Substitutions in a nanobody against a molybdopterin synthase sulfur carrier subunit

The target is the sulfur carrier subunit of molybdopterin synthase from Chloroflexota, a small protein that delivers sulfur during molybdenum cofactor synthesis. The site combines a strand near its N terminus with neighbouring loops and helices.

Target sequence: MPTLFIPIEMRKLTNGAKSIEVAGITLRDAVSELNGLFPGIQDEIFSGTRIRPGLAAVIDGEQTVEGPRAKLKINSEVHFLKPISGGC

Starting nanobody: QVQLVETGGGSVQAGDSLTLSCAASERSIDIAAMGWYRQVPGKEREPVAALDVDKGESNYADSVEGRFTISRDNAKNTMYLRMSSLKPEDTAVYYCAAAIHRKAHHYAMYWGQGTQVTVSS

Predicted starting complex, target first:
Amino acid sequence: MPTLFIPIEMRKLTNGAKSIEVAGITLRDAVSELNGLFPGIQDEIFSGTRIRPGLAAVIDGEQTVEGPRAKLKINSEVHFLKPISGGC
Amino acid sequence: QVQLVETGGGSVQAGDSLTLSCAASERSIDIAAMGWYRQVPGKEREPVAALDVDKGESNYADSVEGRFTISRDNAKNTMYLRMSSLKPEDTAVYYCAAAIHRKAHHYAMYWGQGTQVTVSS
Repeated sequence: MPTLFIPIEMRKLTNGAKSIEVAGITLRDAVSELNGLFPGIQDEIFSGTRIRPGLAAVIDGEQTVEGPRAKLKINSEVHFLKPISGGC
Repeated sequence: QVQLVETGGGSVQAGDSLTLSCAASERSIDIAAMGWYRQVPGKEREPVAALDVDKGESNYADSVEGRFTISRDNAKNTMYLRMSSLKPEDTAVYYCAAAIHRKAHHYAMYWGQGTQVTVSS
């Protein structure tokens, strides 16, 4: 099962969880699946069909360019980070 | 390994009520949240209702709010979805899911195998 690592600022939405294993095979499916039990988390990660501006999804150490359609391997680790570049 | 088992699905007429049950296979598991999803053929699985076990808060999809009620029997690790005023558009396979504590601050999601609900007009 892919693992989503929850950034500290979103952990109140997941009852303090630092990581959650999910069944989804794309980033969109994984986040949608999580949002069904922890409402609000999807809007923190996605804006429409894209990753929210100012947030990066890093899959197995590589920032995705495919956004929510990015495929996940069964042992994938996904991190959500705010990019440092740009000063904000 | 934790297994979730749905029961209570079936065929009913529009306007009827139906209650789904979801039981966990093990009594002493630490559940953080539980919920129901449904899938209509040709569409993606969508959330229906969720219960945050720690906060005791319920959330519902707009399409079912006011008609469906999620509840939990804490002693049995059993979740229920009471569906009232059923409509043909509620016809779907209903899945229960749970976020279960595996180790410190780490949860895993588990899914049931699904139960069919069919609502005829």

All structures and binding changes here are computed, and none is measured in the lab. Numbering runs sequentially along each chain, without an antibody scheme.

At the outset, the binder's CDR3 pairs backbone to backbone with target Lys18, Ser19 and Glu21. CDR1, CDR2 and framework residues gather around target Leu37 and Phe38, while CDR2 also reaches target Asn15. Each mutant is made from, and compared with, the best design so far, which I call the template. Substitutions always refer to the binder.

1. We begin with p.Gly35Ala in CDR1 and p.Asp52Glu in CDR2. Gly35 grazes target Leu37, and Asp52 hydrogen-bonds to target Asn15. Following these substitutions, the binder is predicted to bind about as strongly as before. Ala35 packs against Leu37, and Glu52 keeps the bond to Asn15, but CDR3 loses hydrogen bonds to the target strand. Gains and losses may cancel, and the template stays.

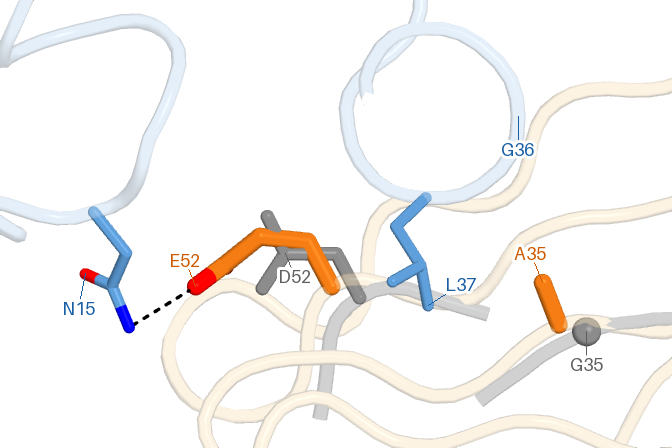
The p.Gly35Ala and p.Asp52Glu sites beside target Asn15, Gly36 and Leu37, with old side chains gray, new ones orange and target residues blue. Dashes in these pictures mark polar contacts in a single prediction; the text goes by what most predictions agree on, which may be fewer bonds.

2. Next is p.Tyr107Arg in CDR3. Tyr107 lies against target Ala17, Ile20 and Phe38, hydrogen-bonds to the backbone of target Asn15, and joins the strand pairing. Predicted binding under this substitution is severely impaired. No reliable complex emerges, plausibly because a flexible, charged chain cannot replace an aromatic ring on this largely nonpolar patch.

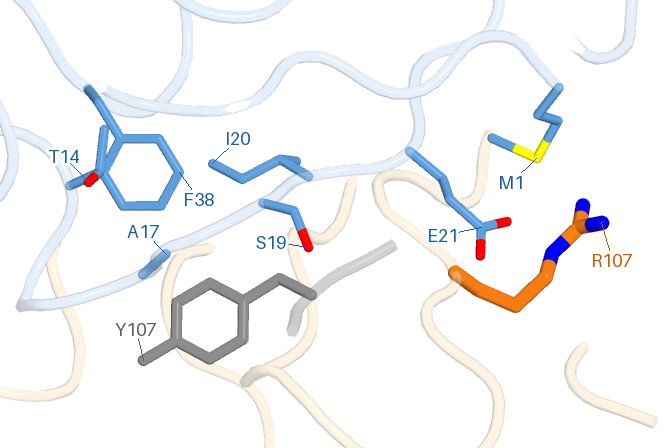
The p.Tyr107Arg mutant laid onto the template's pose, near target Ala17, Ile20 and Phe38.

3. Two CDR3 substitutions come together, p.Ala97Gly and p.Ala99Asp. Ala97 just reaches target Leu37, and Ala99 rests on target Phe38. This mutant probably binds far less strongly, and the prediction settles on no trustworthy arrangement. Burying a carboxylate against Phe38 would be costly, but glycine could also loosen the base of the loop.

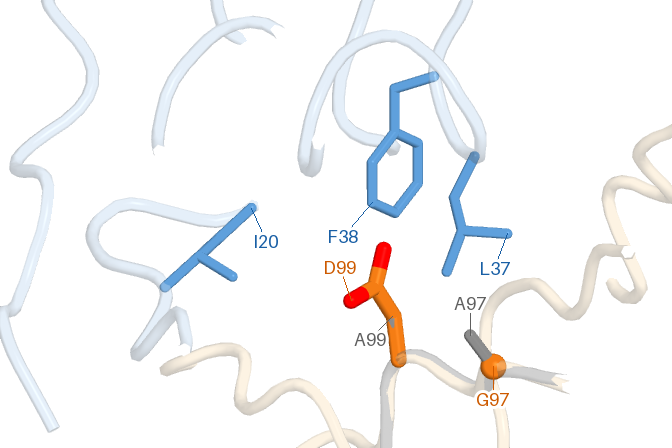
The p.Ala97Gly and p.Ala99Asp mutant superposed on the template's pose, beside target Ile20, Leu37 and Phe38.

4. With p.Ala99Leu, the methyl group against target Phe38 becomes a branched chain. The mutant is predicted to be about as good a binder as the template. Leu99 touches both Phe38 and target Ile20, while binder Tyr107 loses its contact with Ile20. There seems to be room for a larger nonpolar group, though it only takes over a neighbour's packing. Alanine stays.

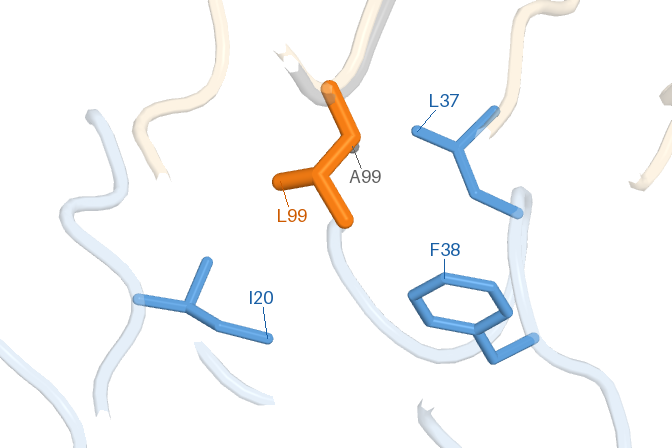
The p.Ala99Leu site with target Ile20, Leu37 and Phe38.

5. Here p.Ala99Gln accompanies p.His105Phe, also in CDR3. Ala99 contacts target Phe38, while His105 leans on target Lys18 and pairs with the strand through its backbone. After these substitutions, the predicted affinity is much lower, with no dependable docking. Since leucine fits at 99, glutamine's polarity is a likelier problem than its size, although Phe105 could be responsible too.

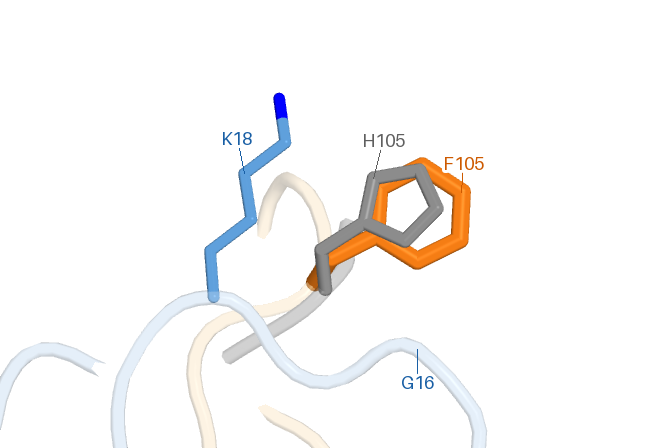
The p.His105Phe site near target Gly16 and Lys18.

6. In p.Tyr107Asn, a short amide replaces the ring lying on target Ala17, Ile20 and Phe38. Following this substitution, the binder is expected to bind far more weakly. Its placement becomes uncertain. Neither a long cation nor a small neutral amide serves here, which suggests that the ring's shape and nonpolar surface matter.

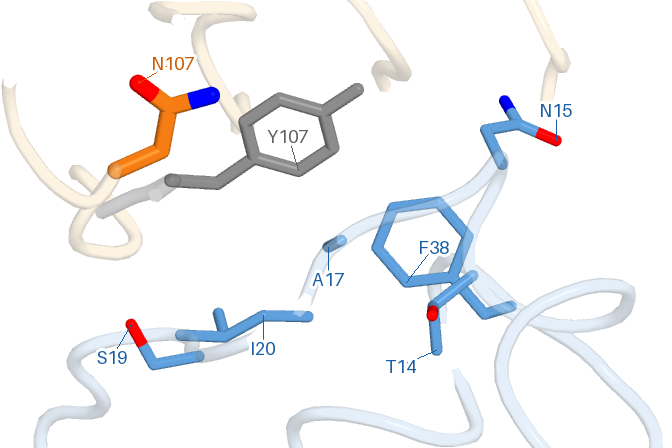
The p.Tyr107Asn mutant laid onto the template's pose, near target Asn15, Ala17, Ile20 and Phe38.

7. Now p.Asp52Glu comes alone, lengthening the side chain that hydrogen-bonds to target Asn15. Predicted binding is essentially preserved. Glu52 only brushes Asn15, and binder Asp54 forms a hydrogen bond to it instead, perhaps compensating. The similar result in the first mutant implies that Ala35 added little there. The template is unchanged.

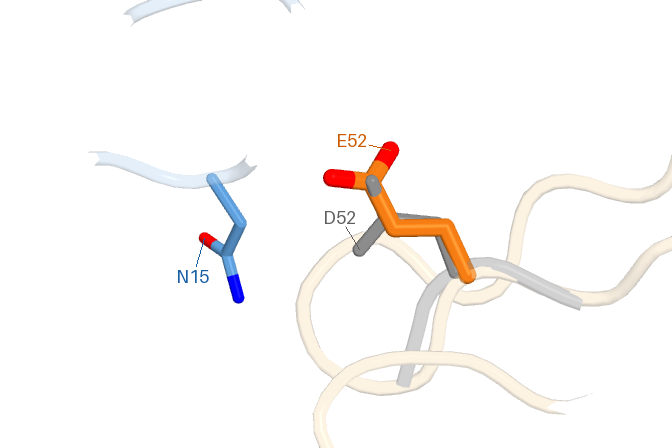
The p.Asp52Glu site beside target Asn15.

8. Further along CDR2, p.Asp54Glu alters a residue in marginal contact with target Asn15. This mutant probably binds about as strongly as the template. Glu54 is equally peripheral, so the extra methylene appears to offer nothing, and aspartate stays.

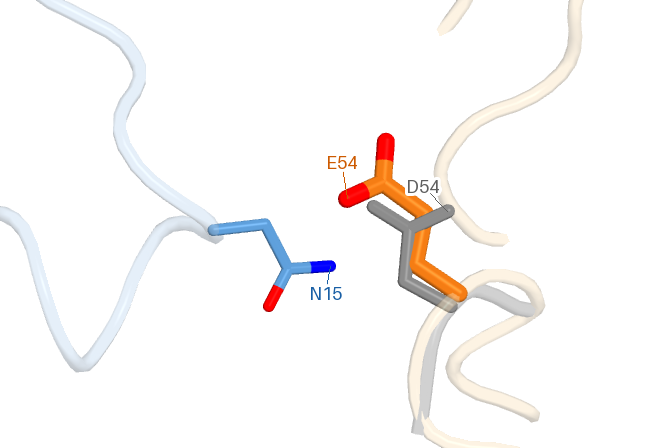
The p.Asp54Glu site beside target Asn15.

9. The pair p.Gly35Arg and p.Ala99Ser changes small residues facing target Leu37 and Phe38, respectively. The mutant is predicted to be a far worse binder than the template, and no convincing complex forms. Arginine may crowd the space beside Leu37, or serine may place an unsatisfied hydroxyl against Phe38. The pair cannot distinguish these explanations.

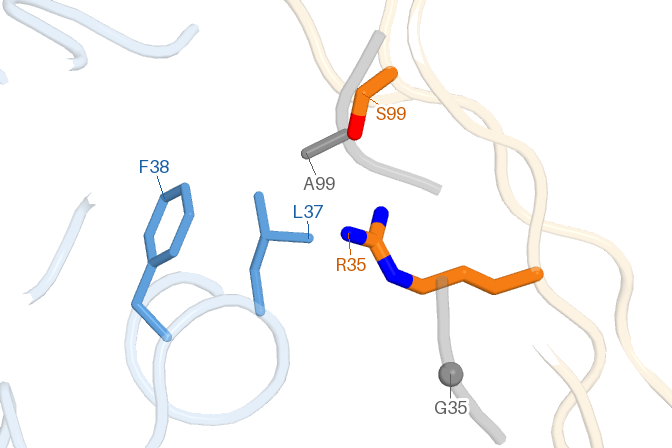
The p.Gly35Arg and p.Ala99Ser sites with target Leu37 and Phe38.

10. In CDR1, p.Ala32Asn replaces a residue that scarcely reaches target Asn15. After this substitution, the predicted affinity is higher. Asn32 hydrogen-bonds to Asn15 and to the backbone of target Thr14, and packs against target Phe38. The amide seems to suit this boundary between polar and nonpolar surface, outweighing some lost CDR3 contacts with the strand. This mutant becomes the template.

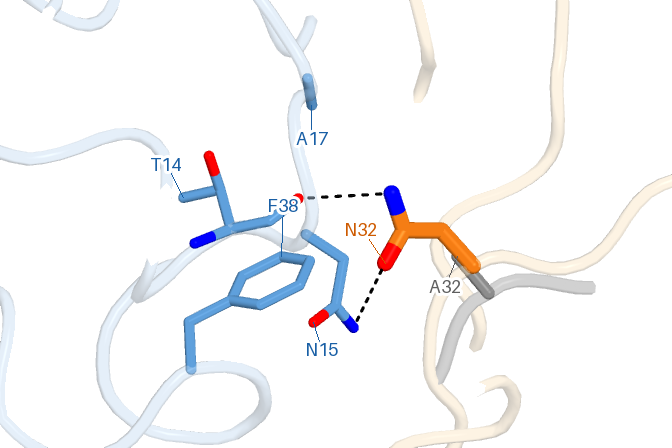
The p.Ala32Asn site among target Thr14, Asn15, Ala17 and Phe38.

11. With Asn32 in place, p.His105Ser changes a residue that packs on target Lys18 and bonds to its backbone. Following this substitution, the binder is predicted to bind about as strongly as before. Ser105 retains both interactions, and binder His106 regains contact with target Glu21. Position 105 seems to work mainly through its backbone. The template keeps histidine.

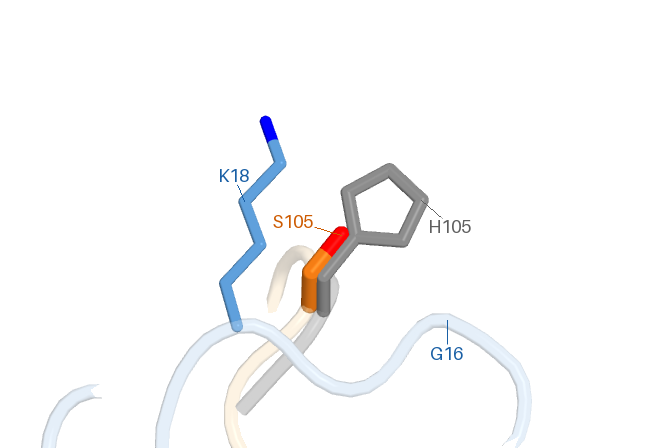
The p.His105Ser site near target Gly16 and Lys18.

12. Next door, p.His106Thr replaces an imidazole that lies on target Ser19 and hydrogen-bonds to it. Predicted binding under this substitution is impaired. Thr106 hardly touches Ser19, probably being too short to reproduce either interaction, so histidine stays.

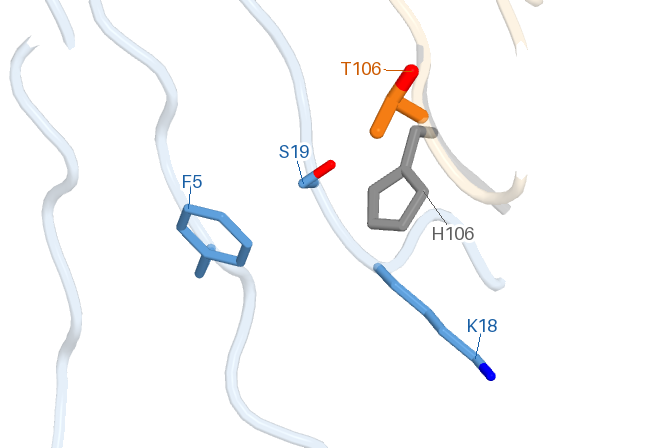
The p.His106Thr site with target Phe5, Lys18 and Ser19.

13. This mutant combines p.Ala50Val in CDR2 with p.Tyr107Ile. Ala50 sits against target Leu37. In the current template, Tyr107 packs on target Ala17 and pairs with the backbone of target Ser19 and Glu21. The mutant probably binds much less strongly, and its docking is unresolved. Nonpolar character alone may be insufficient at 107, but Val50 could equally be crowding Leu37.

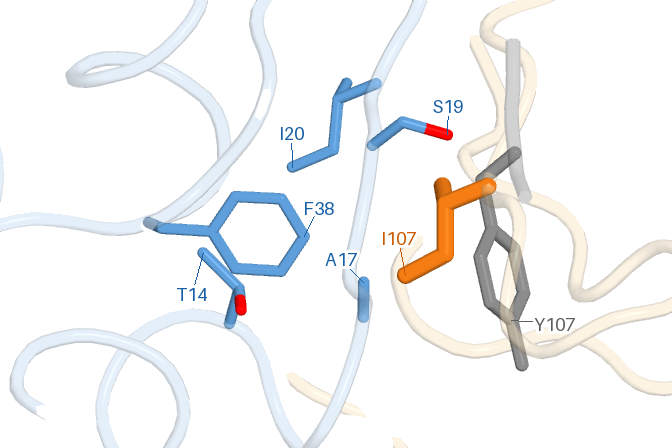
The p.Tyr107Ile site near target Ala17, Ser19, Ile20 and Phe38.

14. Two alanines grow in p.Ala33Leu and p.Ala108Leu. Ala33 in CDR1 contacts target Phe38, and Ala108 in CDR3 contacts target Glu21. The mutant is predicted to be a much poorer binder than the template, with no credible binding mode. Either leucine might hold the surfaces apart, and neither is tested alone.

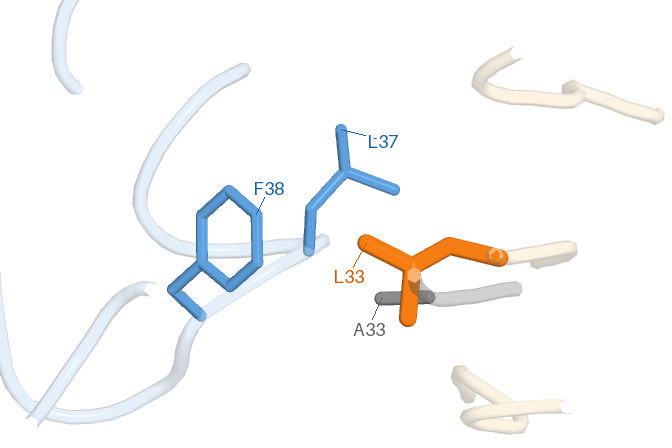
The p.Ala33Leu site beside target Leu37 and Phe38.

15. In CDR3, p.Arg102Tyr changes a residue that forms a salt bridge with target Glu21 in the template. After this substitution, the computed affinity is lower. Tyr102 hydrogen-bonds to Glu21 and packs against it, but a neutral phenol apparently cannot make up for the lost charge pairing. Arginine stays.

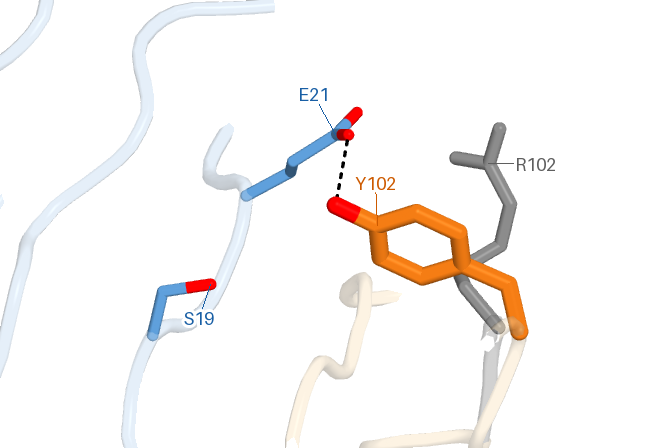
The p.Arg102Tyr site with target Ser19 and Glu21.

16. Here p.Met34Ala in CDR1 joins p.Asp52Trp. Met34 skims target Leu37, and Asp52 hydrogen-bonds to target Asn15. Following these substitutions, the binder is predicted to bind more strongly. Trp52 packs against target Leu13, Asn15 and Phe38 and hydrogen-bonds to the backbone of Leu37, while Ala34 remains marginal. Binder Asn32 gives up target Thr14 and engages Asn15 more extensively. The indole's broad surface is an attractive explanation, but Ala34 may contribute by repacking the nanobody. Both substitutions enter the template.

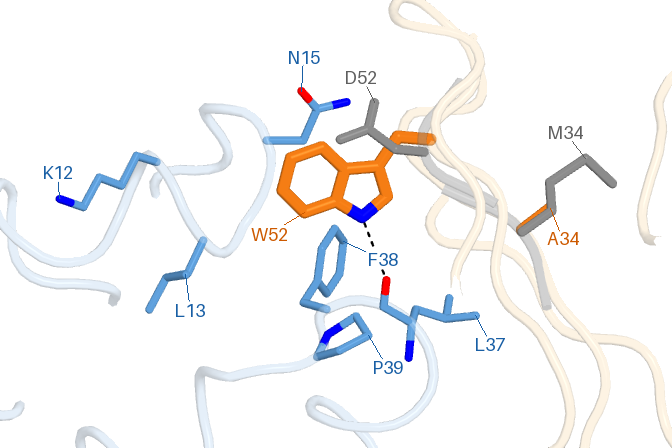
The p.Met34Ala and p.Asp52Trp sites with target Leu13, Asn15, Leu37 and Phe38.

17. The substitution p.Asp54Val replaces a side chain that now hydrogen-bonds to target Asn15. Predicted binding is impaired. Val54 makes no persistent target contact, binder Lys55 loses its own bond to Asn15, and some packing on target Leu37 and Ile20 disappears. Given that glutamate was tolerated in the earlier template, this position seems to prefer a polar group. Aspartate stays.

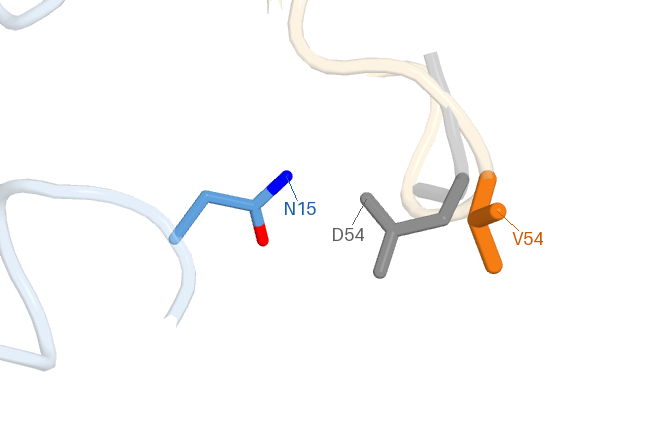
The p.Asp54Val site beside target Asn15.

The best design is therefore mutant 16, carrying p.Ala32Asn, p.Met34Ala and p.Asp52Trp. Its interface is modelled with confidence, and it is predicted to bind far better than the starting nanobody.

Final sequence: QVQLVETGGGSVQAGDSLTLSCAASERSIDINAAGWYRQVPGKEREPVAALWVDKGESNYADSVEGRFTISRDNAKNTMYLRMSSLKPEDTAVYYCAAAIHRKAHHYAMYWGQGTQVTVSS

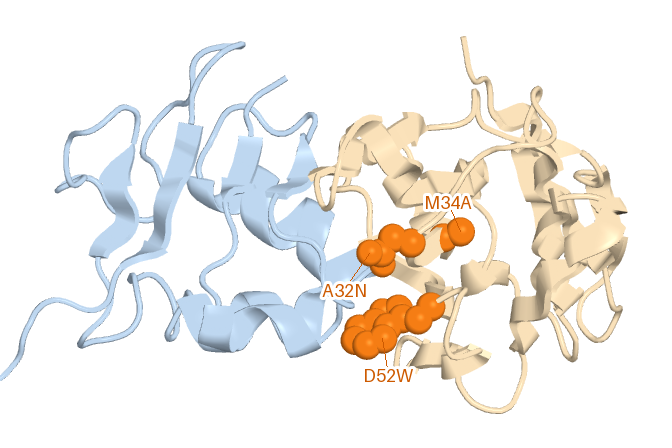
The final complex, with the target pale blue, the binder pale orange and side chains that differ from the start shown as orange spheres.

The predictions favor a binder that pairs with the target's strand and covers its Leu37 and Phe38 patch. Along the strand, binder residues 105, 107 and 109 supply backbone bonds. Position 105 tolerates serine, whereas His106 is preferred over threonine against target Ser19, and a positive charge at 102 suits target Glu21. Tyrosine is best kept at 107, where arginine and asparagine each fare very badly.

Over the nonpolar patch, the predictions favor alanine or leucine at binder position 99, and tryptophan at 52, tested only alongside Ala34. Target Asn15 is best met by polar partners, notably the binder's Asn32 amide and an acidic residue at 54. Binder framework residues Tyr37, Glu44, Pro47 and Trp111 complete the interface against target Arg28, Glu33, Gly36 and Leu37, though none was varied. Polar groups at binder position 99 and bulk at 33, 35, 50 or 108 look worth avoiding, with the caveat that those warnings all come from double mutants, and that alanine is tolerated at 35.